# Mutations in a minibinder against Exportin-T

The target was Exportin-T from Clupeocephala, possibly a single domain of the protein.

Target sequence: MDEQALLGLNPNADACYRQRALAYFEQLKESQDAWEVCAEALAKGIYSDDHVKFFCFQVLEHQIKYRHGALSALQQQLIRETLMKWLQSQVTPTPKTY

Starting minibinder sequence: SVQRELRRLRRAMAELRRKARKLRSPREKRFVERFDRTAVRYLRMLERAARRGEAGVETRVKLLIHVVKLMQLLADQ

Co-folded model of the target and the binder:
């Protein structure tokens, strides 16, 4: 993922980072590989920032709604399993998330 | 508010249950039922956290709403 764009997901970030984040979202929502990148980030818990989690879910939502024919049955099942793993991680006791 | 978002979450979970009842695949139906049980556990945790006045509860509720809505969209496939 574009780490400098992710900095712009914070509403207090400098305007140049916020603009980079918007451009990154526009790029990803039309990309064939965006679902995999976002799913991996969510499943591995790489990002503790809730804004990054929202970003990933919004990209996935766009892919499912508007690029429906681009997702195979296997890919849709992998997304379901990613969502389950994310949910399970929320109910499991964890001291902190990085 | 946290209470408004909790109401939204409960409605989204109810919609997912309605869609699950219409699924033809027993395997997919069982998966969604497992997801629902786990989501109820997290909902209970979020409700307790809200009563304790913990920070970040509204954001976590909004995240779960998104996830439940994604499950709804996938169930329509």
């Amino acid at each position: 993922m574009d780490e400098q764009a992710l900095l712009g997901l914070n509403p207090n970030a400098d305007a140049c980072y916020r603009q980079r984040a918007l451009a990154y979202f526009e790029q990803l929502k039309e990309s064939q590989d965006a679902w995999e990148v976002c799913a991996e980030a969510l499943a591995k818990g790489i990002y503790s920032d809730d804004h990054v989690k929202f970003f990933c879910f919004q990209v996935l939502e766009h892919q499912i709604k508007y690029r429906h024919g681009a997702l195979s049955a296997l890919q849709q099942q992998l997304i379901r399993e990613t969502l389950m793993k994310w949910l399970q991680s929320q109910v499991t006791p964890t001291p902190k998330t990085y | 508010s946290v209470q408004r978002e909790l109401r939204r979450l409960r409605r989204a979970m109810a919609e997912l249950r309605r869609k699950a009842r219409k699924l033809r695949s027993p395997r997919e139906k069982r998966f969604v039922e497992r997801f629902d049980r786990t989501a109820v556990r997290y909902l209970r945790m979020l409700e307790r956290a809200a009563r304790r006045g913990e920070a970040g509860v509204e954001t976590r509720v909004k995240l779960l709403i998104h996830v439940v809505k994604l499950m709804q969209l996938l169930a329509d496939q």

All structures and binding effects described here were predicted by computation, and none was measured.

(1) The first design introduced R41Y/V67A into the starting binder. R41, on helix 2, had rested against target V91, and V67, on helix 3, against target F57, L83 and W86. The design scored above the start and became the parent, the design from which further variants were made. Y41 still met V91, while A67 kept F57 and W86 but left L83, and binder L64 now reached W86. The smaller alanine may have let helix 3 settle closer, although the two mutations were not separated.

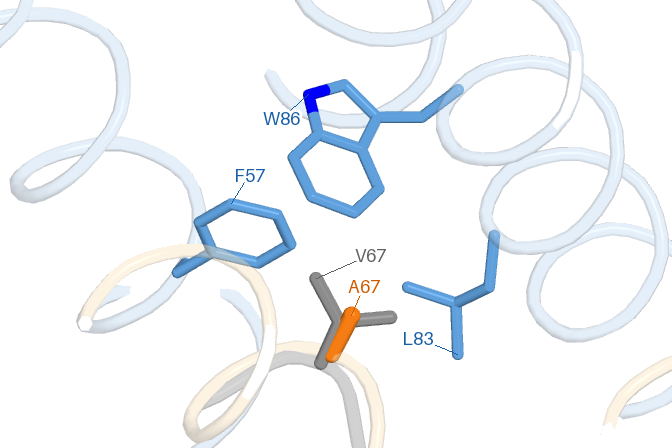
V67A beside target F57, L83 and W86, with the old side chain in gray, the new one in orange and target residues in blue. Dashes in these pictures mark polar contacts in a single prediction; some don't hold up in repeat predictions, and the text doesn't count them.

(2) T38V replaced a helix 2 threonine that lay against target L87 and V91. The design scored level with the parent, which was retained. Valine touched the same two residues, and binder Y42 lost its hydrogen bond to target Q90. Exchanging a hydroxyl for a methyl group apparently offered no net advantage, even beside nonpolar partners.

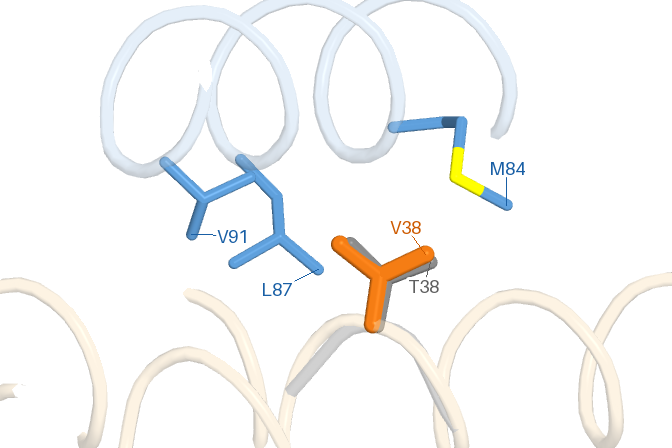
T38V with target M84, L87 and V91.

(3) R34N shortened a helix 2 side chain that contacted target M84. Predicted binding was essentially unchanged, and the parent was kept. Asparagine only grazed M84, suggesting that the arginine's contact had contributed little.

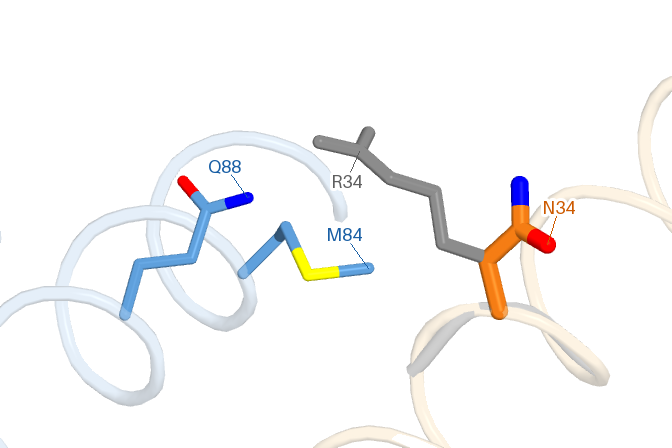
R34N near target M84 and Q88.

(4) M45I altered another of the binder residues touching target V91. This design scored about the same as the parent and was not carried forward. Isoleucine made no lasting contact with the target, and the hydrogen bond from binder Y42 to target Q90 was lost. Neither interaction seemed essential.

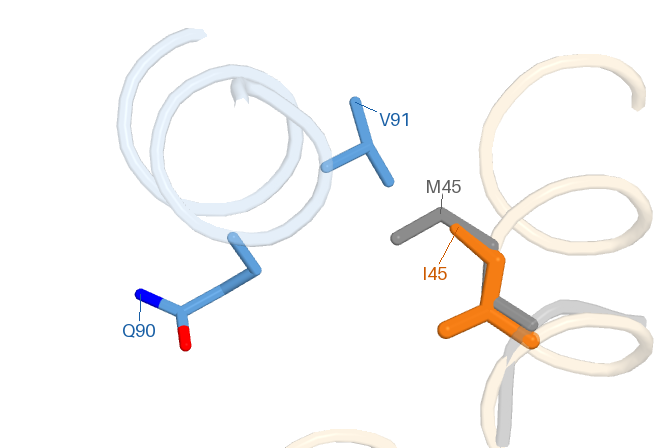
M45I near target Q90 and V91.

(5) R34Q/L63I changed both interface helices. Binder R34 had touched target M84, and L63 had sat among target K53, F54, F57 and W86. The design was predicted to bind far worse than the parent and was dropped. Q34 retained M84, while I63 kept all the leucine's partners and added target D50, so these contacts did not explain the fall. Since position 34 had tolerated asparagine, suspicion fell on isoleucine, whose branch next to the backbone may have fitted poorly among the aromatic rings.

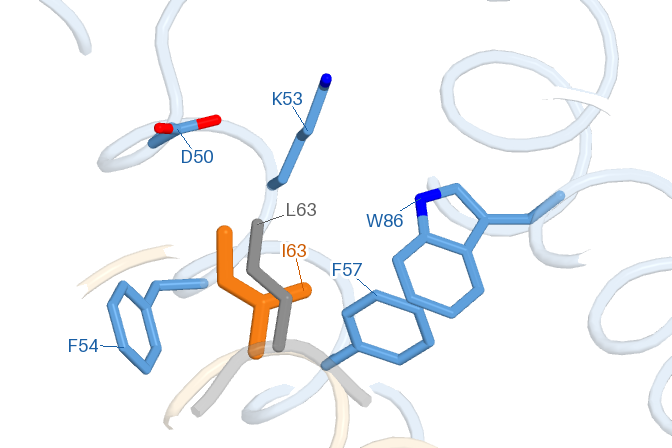
L63I among target D50, K53, F54, F57 and W86.

(6) E28F/A67V replaced binder E28, which formed a salt bridge with target R80, and A67, which touched target F57 and W86. It scored below the parent and was set aside. F28 lay against R80 without the charge pairing. V67 regained target L83, but binder L64, H66 and L74 lost contact with target W86, F54 and I79, respectively. Valine may have propped helix 3 away from the surface, though this pair alone could not assign the cost.

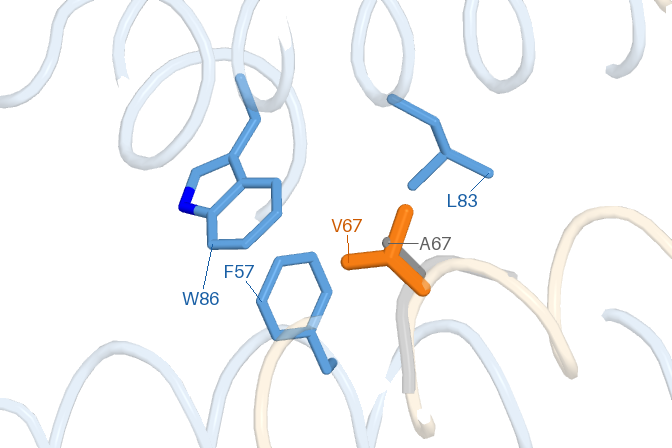
A67V with target F57, L83 and W86.

(7) L70V trimmed a helix 3 leucine that contacted target F57, L60, E61 and L83. The result was comparable to the parent, which stayed in place. Valine reached only E61 and L83, binder L73 picked up E61, and binder Y42 lost its hydrogen bond to target Q90. The leucine's wider reach appeared to bring little net benefit.

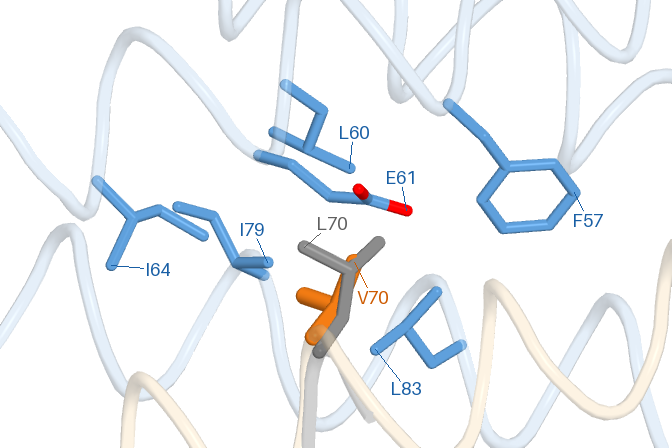
L70V with target F57, L60, E61, I64, I79 and L83.

(8) L63W/Q77S changed the binder leucine lying among target K53, F54, F57 and W86, along with the terminal glutamine that touched target Q76. The design scored far below the parent and was discarded. W63 gained target D50 but lost F57, and binder L64 came off W86. S77 touched target H68 and hydrogen-bonded to Q76. Crowding by the large indole ring was a plausible cause, although an effect of S77 could not be excluded.

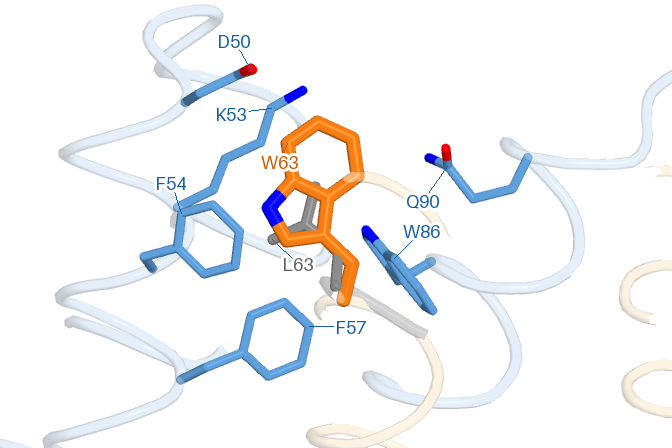
L63W among target D50, K53, F54, F57, W86 and Q90.

(9) F31Y/L63S added a hydroxyl to binder F31, which lay across target R80, E81 and M84, and shortened L63 in its site at target K53, F54, F57 and W86. The design was predicted to bind about as well as the parent, which was kept. Y31 stayed against R80 and hydrogen-bonded to the backbone of R80 and E81, while S63 touched only F57 and W86. Serine may have been small enough to avoid crowding, or the tyrosine's new bonds may have offset a loss.

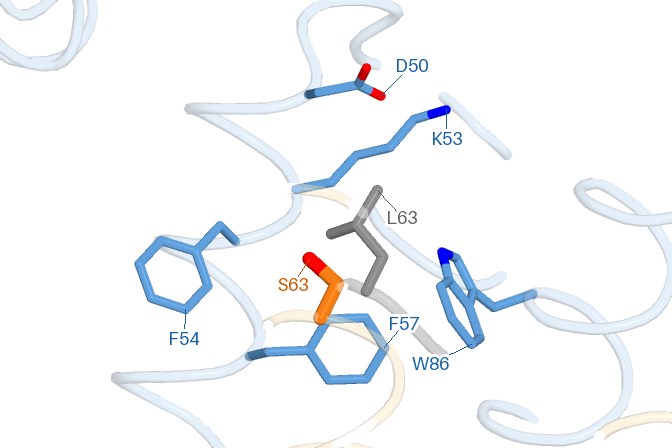
L63S among target D50, K53, F54, F57 and W86.

(10) L70A/L73Q replaced two helix 3 leucines, the first in contact with target F57, L60, E61 and L83, the second with target K65. This design scored above the parent and took its place. A70 touched only L83, Q73 met target I64, and binder H66 gained contact with E61. Less bulk at position 70 may have eased the helix into place, and glutamine may have suited the charged surroundings better than leucine. Their individual contributions were not resolved.

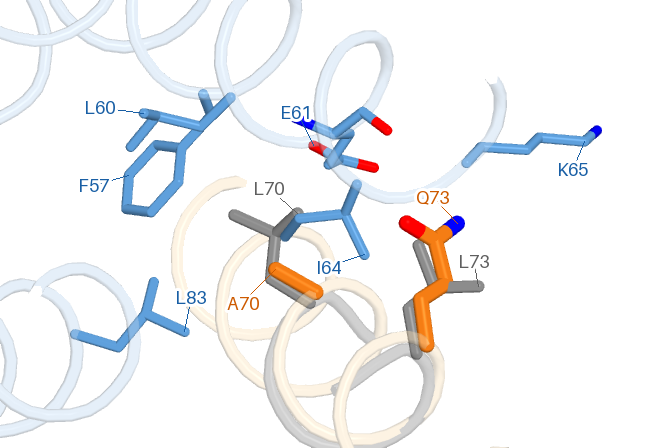
L70A/L73Q with target F57, L60, E61, I64, K65 and L83.

(11) H66R replaced a binder histidine that touched target F54, F57 and E61 and hydrogen-bonded to the last of these. It scored on a par with the parent and was not adopted. Arginine kept the same partners and formed a salt bridge with E61. Any gain may have been cancelled elsewhere, as binder E28 and M71 lost packing against target R80, and binder L74 left target Q76.

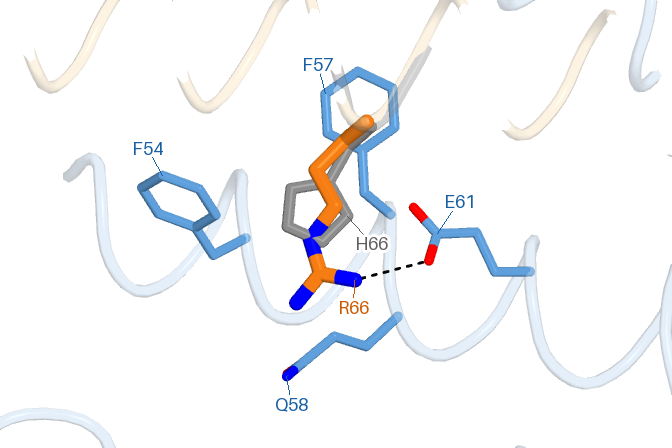
H66R with target F54, F57, Q58 and E61.

(12) L63V was a single mutation of the binder leucine contacting target K53, F54, F57 and W86. Predicted binding was far worse, and the parent was retained. Valine reached the same residues, but neighbouring binder T59 and H66 lost packing against target F54 and E61, respectively. Smaller size alone was an unlikely explanation, given the serine design. Valine, like isoleucine, branches at the beta carbon, a shape that is less favourable in helices and may have disturbed how helix 3 sat on the target.

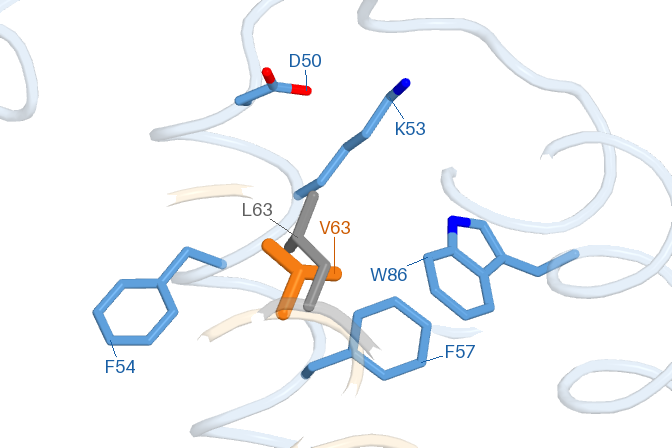
L63V among target D50, K53, F54, F57 and W86.

(13) E28F, now made alone, replaced the binder glutamate that packed against target R80 and formed a salt bridge with it. The design was predicted to bind better and became the parent. F28 lay against R80, while binder F31, M71 and L74 lost contact with target E81, R80 and Q76, respectively. An aromatic ring against arginine may have been worth more than a salt bridge competing with water. The result also pointed to A67V as the liability in design 6, though the parent had since changed.

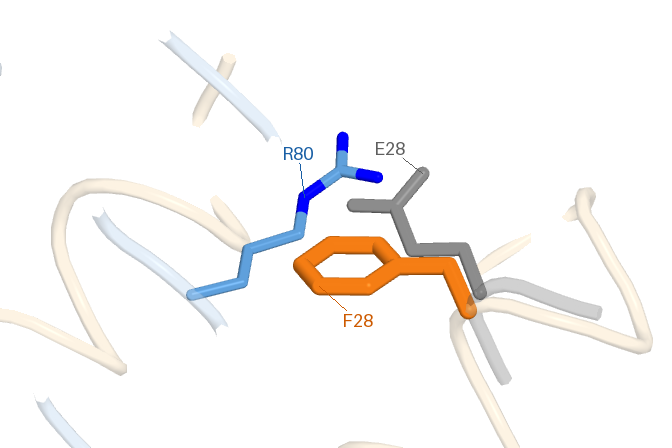
E28F beside target R80.

(14) K62L/A67I altered binder K62, which touched target F54, and A67, which touched target F57 and W86. It scored far below the parent and was dropped. L62 kept F54 and I67 added target L83, but binder L64 lost W86 and binder H66 lost packing against target E61. As with valine, a larger side chain at position 67 may have held the helix off the surface, although K62L could have shared the cost.

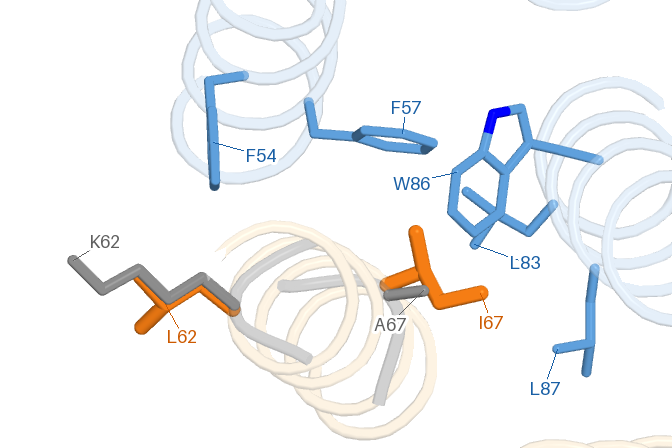
K62L/A67I with target F54, F57, L83, W86 and L87.

(15) Y41W enlarged the binder ring resting on target V91. The design was roughly equal to the parent, so tyrosine was kept. Tryptophan also touched only V91, and its extra surface apparently found nothing further to engage.

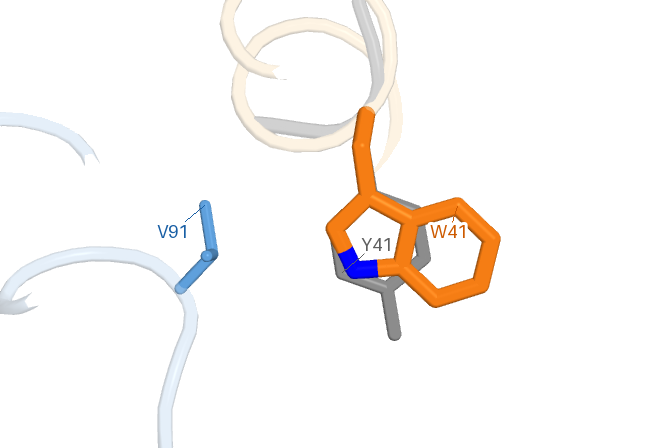
Y41W beside target V91.

(16) M71S replaced a helix 3 methionine in contact with target L83. Predicted binding changed little, and the parent stood. Serine merely brushed L83, which binder F31 now reached, while binder F31 and F35 both left target M84. Binder R27 also came against the like-charged target R80. The phenylalanine may have partly covered for the missing methionine.

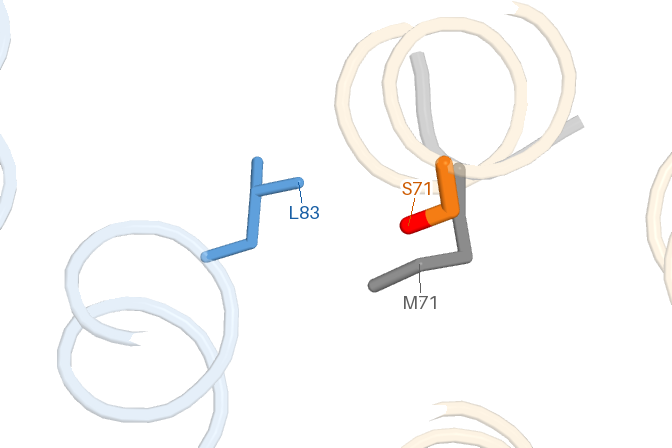
M71S beside target L83.

(17) A39L/L63H changed a helix 2 alanine that scarcely reached target L87, together with the binder leucine set among target K53, F54, F57 and W86. The design was predicted to bind far worse and was rejected. L39 packed against L87, H63 kept the leucine's partners and added target D50, and binder Y42 lost its hydrogen bond to target Q90. A rigid, polar ring may have suited position 63 poorly, or L39 may have crowded helix 2.

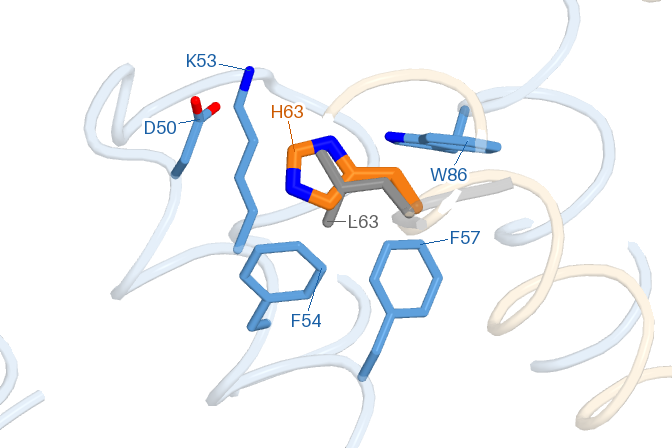
L63H among target D50, K53, F54, F57 and W86.

(18) T59R replaced a helix 3 threonine lying against target D50 and F54. It scored level with the parent and was not taken up. Arginine made only glancing contact with both residues and no salt bridge with D50, suggesting that this position contributed little.

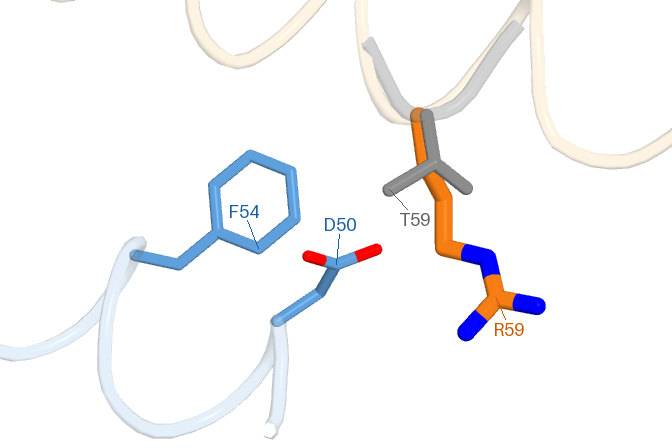
T59R near target D50 and F54.

The best design overall was design 13, which carried E28F/R41Y/V67A/L70A/L73Q and scored far above the start, with a confidently predicted interface.

Final sequence: SVQRELRRLRRAMAELRRKARKLRSPRFKRFVERFDRTAVYYLRMLERAARRGEAGVETRVKLLIHAVKAMQQLADQ

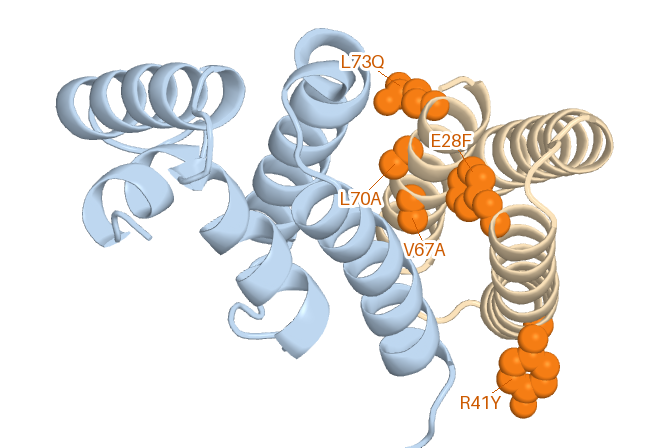
The whole final complex, with the target in pale blue, the binder in pale orange and the side chains that differ from the start as orange spheres.

Taken together, the predictions favoured a largely nonpolar binding face on two helices. On helix 2, binder F28, F31, F35 and Y42 covered the target stretch from R80 to V91, although F35 and Y42 were never varied. Phenylalanine was preferred to glutamate at position 28, opposite target R80, and this was the only gain traced to a single mutation. Tyrosine and tryptophan served about equally at position 41, against target V91.

On helix 3, the predictions favoured leucine at binder position 63, against target F54, F57 and W86. Valine there was strongly disfavoured, as were paired designs containing isoleucine, histidine or tryptophan, while serine was tolerated in its one test, alongside F31Y. Alanine was the preferred residue at position 67, facing target F57 and W86, and alanine at 70 was favoured jointly with glutamine at 73. The choices to avoid therefore appeared to be beta-branched side chains at 63 or 67 and rings at 63. The single mutations tried at binder positions 34, 38, 45, 59, 66 and 71, including arginines placed near target acids, left predicted binding about the same.